Shaping a nanobody against Prevotella thioredoxin

The target is thioredoxin from Prevotella, possibly just one domain of it: MQIKTSLFILLTSVITFSACTHNKKTENKSQIQTVSKTDDTAKASAEGNVTYLSTADFRLKIMDYTIHQTEWVFEGERPAVIDFYTTWCGPCKMMAPIVEETAKAYAGKVDFYKVDIEKEQELAQMFGIQSIPTFLFIPAKGKPTMQMGAMPKEIFEKMVDENLFSRIE

The starting binder is a nanobody (VHH): QVQLQESGGGLVQAGGSLRLSCAASGIILKGNTIAWYRQTPGKQRERIAIITSDGEIFYVDSVKGRFTISRDDAKNTMYLQMNSLIPEDTAVYYCNLLHEGPSYSIIFWGRGTQVTVSS

The two are predicted to dock like this:
């Protein structure tokens, strides 16, 4: 019962994967990528939830850095904020409820994510994370900016507005 | 300038013991979260032992009962005592310090020391 190759699927699709050990690489990748990116992100944005972002999720929802190695190419439909943290960090714990409240306030307008740098070490290394919390502010167009440190809710909301919405020339 | 330097690694027979040391300079260990990580080729670093800033100690299951993390505040040095070593313990071992400030914590890593356990 472990493995059932059926030809099923959505695409009719991927299936055939035998997957897990990985004989059906191409179909899976395509189908999963497409479905995951659009469905989950739109729902989380509408509900104002902070979504955990794995390294694989980052490639799908933020930027596929395996393809775009010399420039920033944002994959998302809305501006985004990523909270880089770890569970043993006192300032991160203080900031978490502020991020959650802000995500509710910007529901449908800004996608909020969090990344545990102990679990997603490749992402932490790629962004050079040396202190936490660190926030990456990603406008819908243009380059992201980074800001370190916990801050009061009002200051955090000002940074969201200024980094994601007022960058129109 | 903050530096963390591991020592005490090397080759050891299965069933043996090693004590790793990590001396800190430029920063005081007391009051901060400290940890030991290990890494095998092709995998990311795994935290195997931690002392939190509140003094609580945790281990992953694979080392619990065999490894002991400790700290000597007078020497500003953290330790990992490793007993009953098995070949699966072969890895590069890193010490880690999470220095908590009022608004953010800063992450410091040691350079790593190789431990090789032969059967």
């Amino acid at each position: 019962m472990q493995i059932k190759t059926s030809l099923f699927i959505l695409l009719t699709s991927v299936i055939t994967f035998s997957a897990c050990t990985h004989n059906k690489k191409t179909e899976n990748k395509s189908q999963i990528q497409t479905v995951s990116k659009t469905d989950d992100t739109a729902k989380a944005s509408a509900e104002g939830n902070v979504t955990y972002l794995s390294t694989a999720d980052f490639r799908l929802k933020i930027m596929d850095y395996t393809i775009h190695q010399t420039e920033w190419v944002f994959e998302g439909e809305r501006p985004a904020v990523i909270d880089f943290y770890t569970t043993w960090c006192g300032p991160c714990k203080m900031m978490a409820p502020i991020v959650e409240e802000t995500a509710k306030a910007y529901a449908g307008k800004v996608d909020f994510y969090k990344v545990d740098i102990e679990k997603e070490q490749e992402l932490a290394q790629m962004f050079g994370i040396q202190s936490i919390p660190t926030f990456l502010f990603i406008p819908a167009k243009g380059k992201p900016t980074m800001q370190m440190g916990a801050m009061p809710k009002e200051i955090f909301e000002k940074m969201v507005d200024e980094n994601l919405f007022s960058r129109i020339e | 300038q903050v530096q963390l330097q591991e020592s005490g690694g090397g080759l050891v027979q299965a069933g043996g013991s090693l004590r790793l040391s990590c001396a800190a300079s430029g920063i005081i260990l007391k009051g901060n979260t400290i940890a030991w990580y290990r890494q095998t080729p092709g995998k990311q670093r795994e935290r195997i032992a931690i002392i939190t800033s509140d003094g609580e100690i945790f281990y992953v299951d694979s080392v619990k009962g065999r490894f002991t993390i400790s700290r000597d505040d007078a020497k500003n040095t953290m330790y990992l005592q490793m007993n009953s070593l098995i070949p699966e313990d072969t890895a590069v071992y890193y010490c880690n310090l999470l220095h908590e400030g009022p608004s953010y914590s800063i992450i410091f890593w040691g350079r790593g020391t190789q431990v090789t356990v032969s059967s």

The site centres on the target's W88, C89, G90 and P91, part of the classic thioredoxin active-site motif, and on its loop from Q130 to P133. Target residues M148 to A150 and E118 to Q121 flank it. Both chains are numbered sequentially, without an antibody numbering scheme. All structures and outcomes here are model predictions, so experiments could show something different.

At the start, the binder's CDR3 forms backbone hydrogen bonds from S103, S105 and I107 to target A150, I132 and Q130, respectively. Binder I50 in CDR2 and L98 in CDR3 lie against target W88, while framework residues Y37, Q44, R45 and R47 hold the stretch around target E118. Each step makes substitutions in the binder and is compared with the current lead, initially the starting nanobody.

A colleague thinks the F58L, E100I, S105K variant binds more poorly than the current lead. Do the predictions agree? Yes, it fares far worse and has no reliable pose. In the lead, binder F58 makes no lasting contact, E100 rests on target P91, and S105 bonds to the backbone of target I132. A long, charged lysine may not fit so close to the target, but any of the substitutions could be responsible.

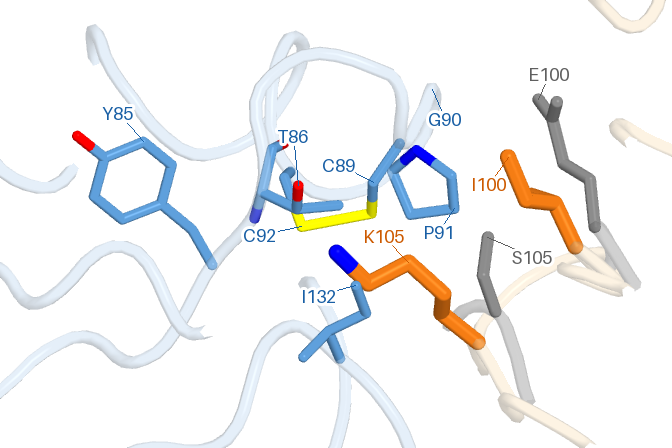
S105K and E100I laid onto the earlier pose near target C89, P91 and I132, with old side chains gray, new ones orange and target residues blue. The close-ups each come from a single predicted structure, whose polar contacts are dashed; some don't hold up in repeat predictions, and the text doesn't count them.

Do G101S and Y104F sacrifice binding strength? Yes, predicted strength drops. CDR3 position 101 only grazes target P91 as either glycine or serine. Binder Y104 lies against target S131 and G149, whereas phenylalanine keeps only G149. The missing hydroxyl may help seat the ring, although the serine could also contribute to the loss.

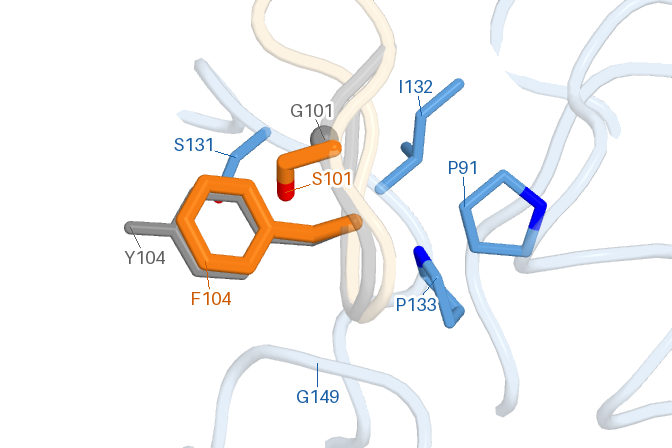
Y104F and G101S with target P91, S131 and G149.

Can I order G101D with I106T without worrying about losing binding? Yes, predicted binding improves, and this becomes the current lead. Binder I106 only brushes target Q130 and S131, while threonine hydrogen-bonds to S131. A small polar side chain plausibly suits these polar neighbours. Binder D101 remains marginal at target P91, and Y104 loses its packing on target G149, now resting on M148. Either substitution may supply the gain.

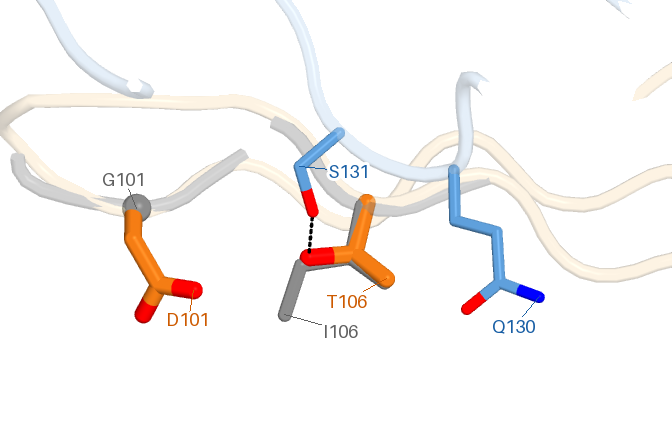
I106T and G101D with target Q130 and S131.

Is my colleague's suspicion borne out that T33K with Y104F weakens binding? Yes, the prediction is far worse. In CDR1, lysine turns a faint contact with target W88 into packing and a hydrogen bond to its backbone. However, binder F104 gives up the tyrosine's hold on target M148 and only skims its surroundings, while binder L98 leaves target C89. A looser CDR3 may outweigh the new bond.

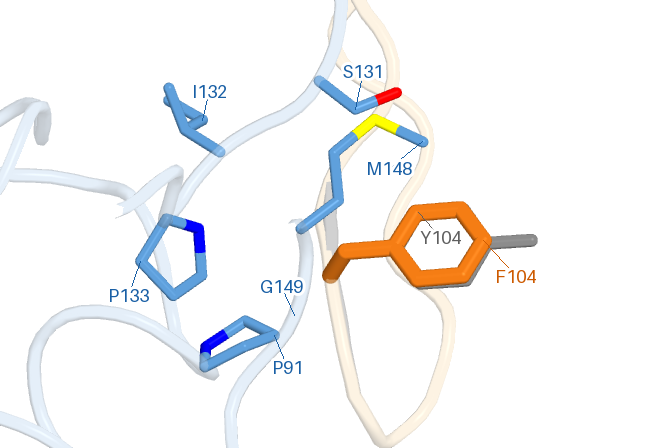
Y104F with target S131, M148 and G149.

Do I50W and P102S cost binding strength? Yes, the model expects weaker binding. Binder I50 presses on target W88, but the larger tryptophan finds no stable contact, perhaps because it cannot fit the same space. CDR3 position 102 stays peripheral to target P91 and M94. Binder Q44 and Y104 gain contacts, but L98 and I107 lose their packing on target C89 and Q130, respectively.

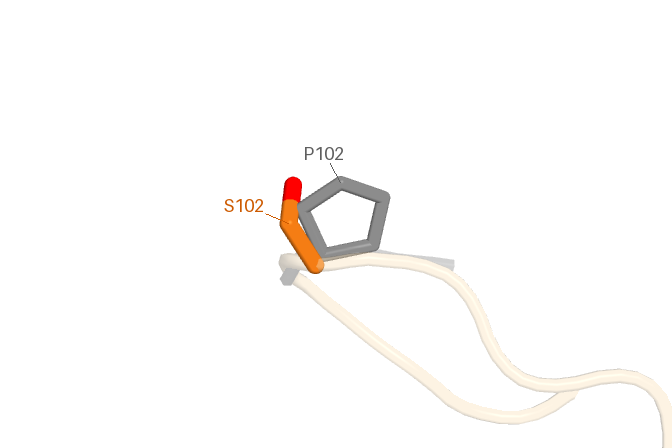
P102S, with no target residue near enough to be drawn.

Can I order T33P, Y104I and S105G without fear of losing binding? Yes, binding is predicted to improve, and the variant becomes the current lead, carrying D101 and T106 forward. Binder P33 packs against target W88, which threonine hardly reached, and proline's ring is a natural partner for a flat indole. Binder I104 extends the contact from target M148 to S131 and G149 as well. Binder G105 keeps the bond to target I132, which needs only backbone atoms. The gain belongs to the trio and comes despite losing the T106 hydrogen bond and some packing by framework Y37 and R47.

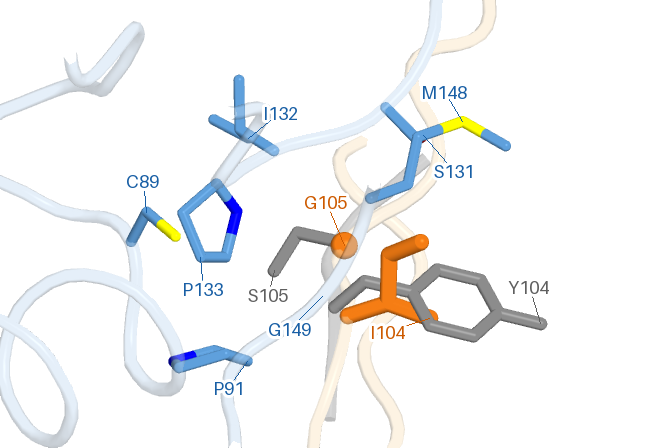
Y104I and S105G with target S131, I132, M148 and G149.

My colleague expects I50V with D101G to bind more poorly than the current lead. Does the model? Yes, it predicts a decline. Valine is one carbon shorter than isoleucine and loses the contact with target W88, apparently falling short of it. Binder position 101 stays at the fringe of target P91. Binder T106 regains its bond to target S131 and S103 settles against target A150, without making up the difference.

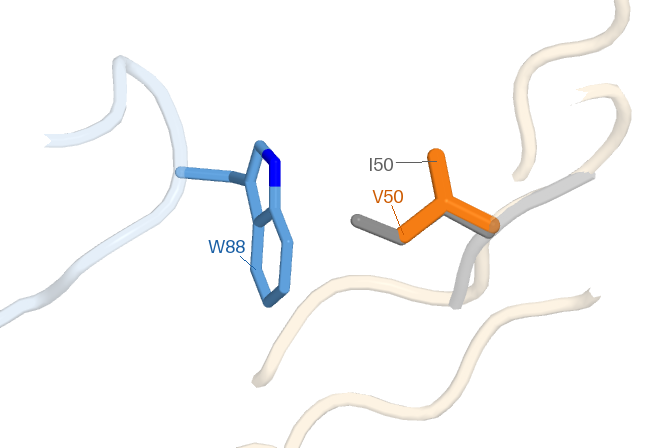
I50V with target W88.

Is binding strength sacrificed by P102G, G105S and I107L? Yes, computed binding weakens. Backbone bonds at binder positions 105 and 107 survive, but leucine loses isoleucine's packing on target Q130, suggesting that the branching pattern matters. Glycine at 102 loses a faint touch on target M94 and may make CDR3 floppier. Added contacts from binder R47, S103 and T106 do not compensate.

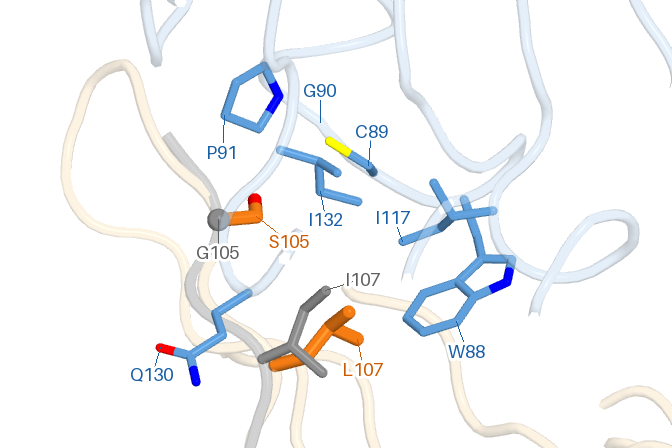
G105S and I107L with target C89, Q130 and I132.

Could I order P33L, E100D and D101I and count on keeping binding? No, predicted binding falls sharply, and the model cannot place the binder with confidence. In the lead, binder P33 sits on target W88, and E100 both packs on target P91 and hydrogen-bonds to the G90 backbone. The shorter aspartate might not reach, and isoleucine puts a greasy group at the marginal position 101. Without a pose, these remain guesses.

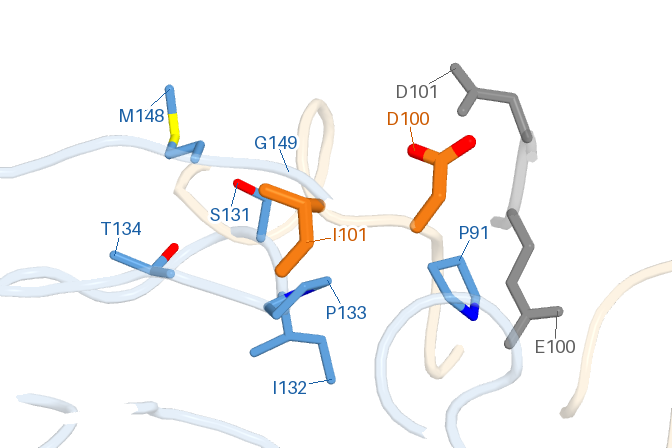
D101I and E100D laid onto the earlier pose near target P91, I132 and P133.

Does the S103D, I104L, G105Q variant bind more poorly, as my colleague believes? Yes, according to the prediction. Binder D103 adds packing on target A150, and L104 trades target G149 for I132. Binder Q105 keeps its backbone bond, packs on target C89 and I132, and bonds to the W88 backbone. Yet binder P33 and L98 both lose target W88, which R47, T52 and F58 now touch, and L98 also loses C89. Glutamine may be displacing better-fitting partners.

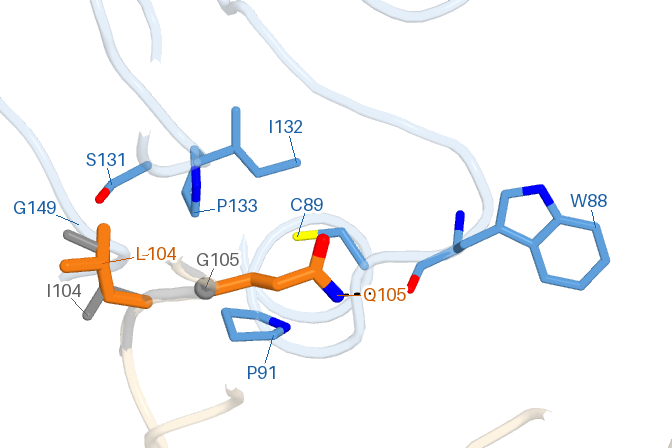
I104L and G105Q with target W88, C89, S131 and I132.

Do I50T, D101Y and T106K give up binding strength? Yes, the predicted loss is large, with no dependable pose. Threonine replaces the hydrophobic binder I50 at target W88 with something shorter and more polar. The other substitutions put big side chains where the lead only brushes target P91, Q130 and S131. Lost packing or crowding could each explain the result.

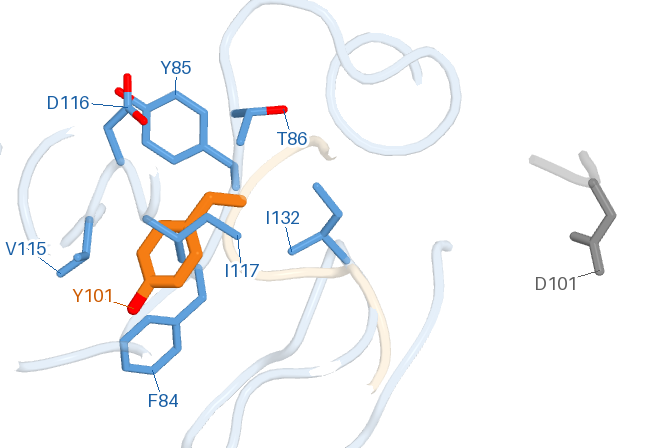
D101Y laid onto the earlier pose near target Y85, T86 and I117.

Is it safe for binding to order P33W, I50G and G105H? No, binding is expected to drop steeply. Neither binder W33 nor G50 holds on to target W88 as its predecessor did. Binder H105 keeps its backbone bond and packs on target C89, P91 and I132, while binder L98 loses C89 and I132. As with glutamine, a large residue at 105 seems to compete with L98.

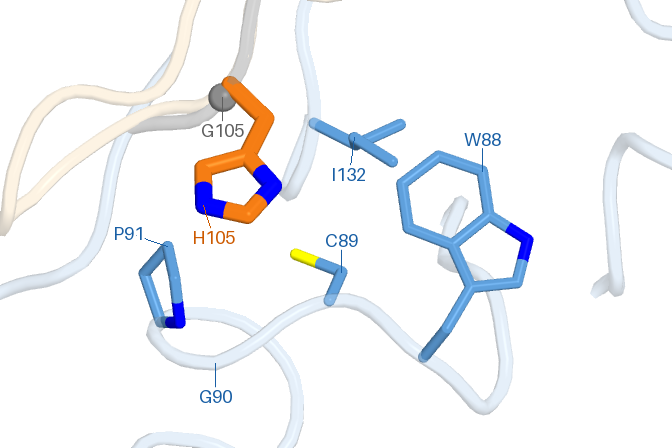
G105H with target C89, P91 and I132.

A colleague doubts that L98M, D101W and S103W can match the current lead. Do the predictions support that doubt? Yes, the variant is far worse. Binder M98 retains leucine's contacts with target W88, C89 and I132, and W101 still only grazes target P91. Binder W103 keeps the backbone bond to target A150 and adds packing there. These contacts do not explain the drop.

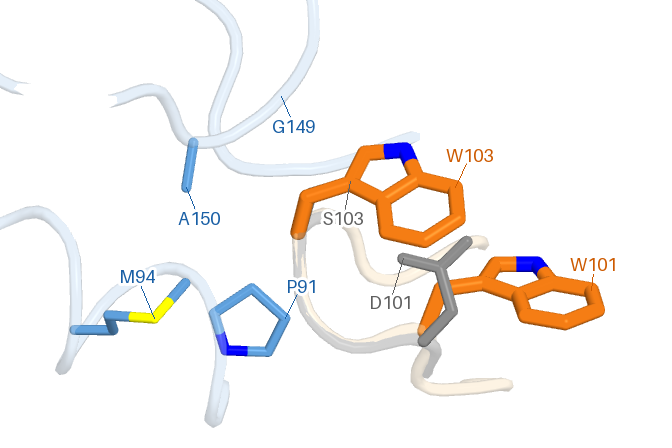
S103W and D101W with target P91, M94 and A150.

Do E100D, P102K and G105S sacrifice binding? Yes, modelled strength declines. Aspartate keeps the charge of binder E100 but loses both the bond to target G90 and the packing on P91, which points to length as the useful property. Binder K102 remains peripheral, S105 preserves the backbone bond to target I132, and R47 gains packing on target W88.

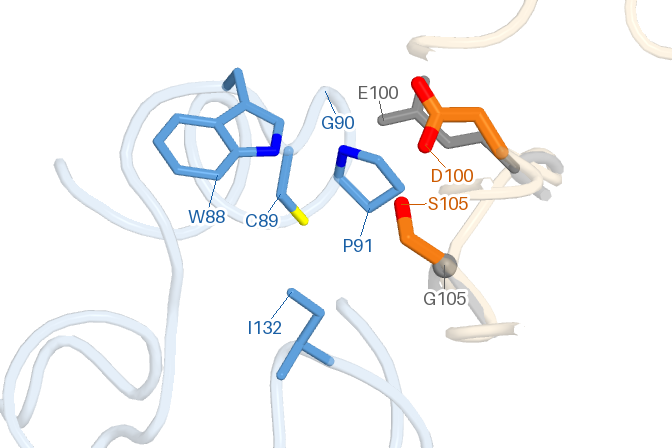
G105S and E100D with target G90, P91 and I132.

Can I order P33Y, I50H and L98I without putting binding at risk? No, predicted binding is much weaker. All three still touch target W88, though binder I98 loses target C89. Binder Y33 also reaches target G90 and P91, bonding to the G90 backbone, while binder E100 loses those same partners and S103 loses its bond to target A150. The tyrosine may push CDR3 aside, at a cost that extra framework packing cannot cover.

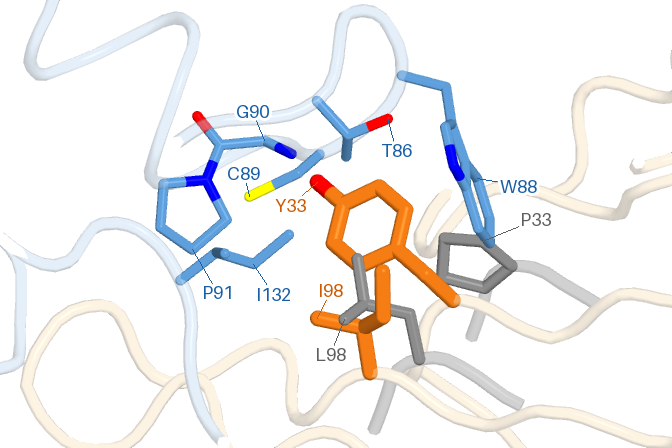
L98I and P33Y with target W88, C89, G90 and P91.

My colleague says S53N, E100D and I104Y make a poorer binder. Is that the prediction? Yes, by a wide margin. CDR2 position 53 has no lasting contact before or after. Binder D100 again hardly reaches target G90 and P91, and Y104 keeps only G149 of isoleucine's partners, losing target S131 and M148. Weakening both CDR3 anchors probably outweighs the restored bond from binder T106 to S131.

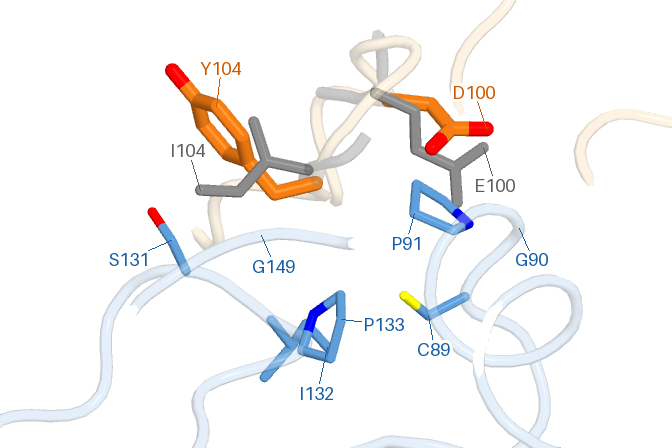
I104Y and E100D with target G90, P91, S131 and G149.

Do I50Y, I104K and I107H forfeit binding strength? Yes, the prediction is far worse, and no trustworthy pose emerges. Each substitution removes a packing isoleucine: binder I50 from target W88, I104 from S131, M148 and G149, and I107 from Q130. Larger, more polar replacements plausibly fit these surfaces badly, though their effects cannot be separated.

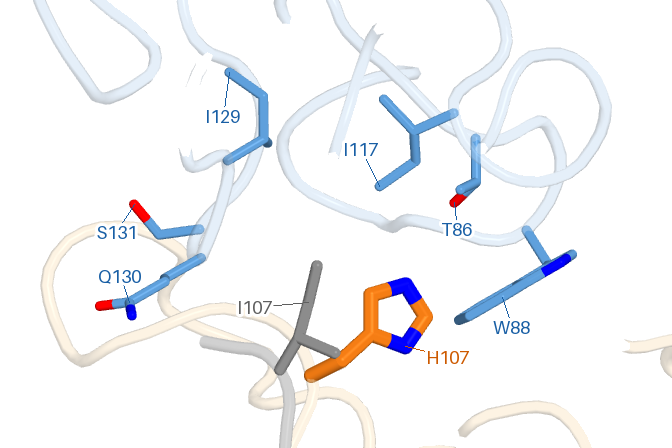
I107H laid onto the earlier pose near target I129, Q130 and S131.

The best design overall carries T33P, G101D, Y104I, S105G and I106T. It has a confidently modelled interface and is predicted to bind far better than the start: QVQLQESGGGLVQAGGSLRLSCAASGIILKGNPIAWYRQTPGKQRERIAIITSDGEIFYVDSVKGRFTISRDDAKNTMYLQMNSLIPEDTAVYYCNLLHEDPSIGTIFWGRGTQVTVSS

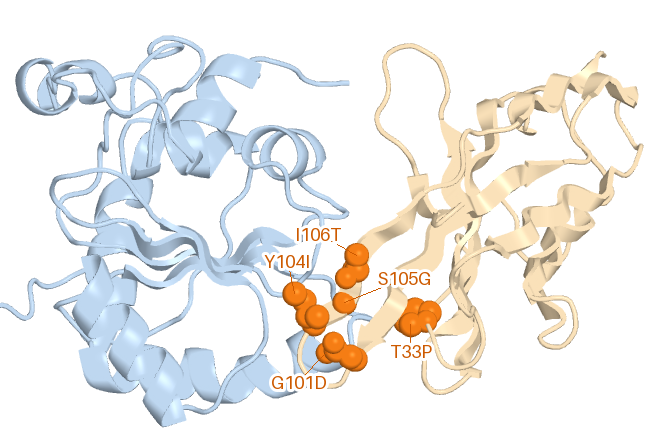
The whole final complex, with the target pale blue, the binder pale orange and side chains that differ from the start as orange spheres.

What does this target want from a binder? Every substitution is tested in company, so these preferences are inferences. The predictions favor compact, nonpolar side chains around target W88: proline at binder position 33, isoleucine at 50 and leucine at 98. They favor a CDR3 whose backbone pairs with target A150, I132 and Q130 through positions 103, 105 and 107. Along it, isoleucine suits 104 and 107, position 105 should stay small, ideally glycine, and glutamate at 100 has the length to reach target G90 and P91. Binder D101 and T106 are retained, though neither makes a firm contact in the end. Framework Y37, Q44, R45 and R47 supply polar contacts to target E118, K119 and Q121, including a salt bridge from R47 to E118, but are never varied.

The predictions argue against shrinking or enlarging binder I50, shortening E100, or placing bulky residues at 33, 101 and 105. Above all, they discourage new contacts that come at the expense of L98, E100 or the CDR3 backbone pairing.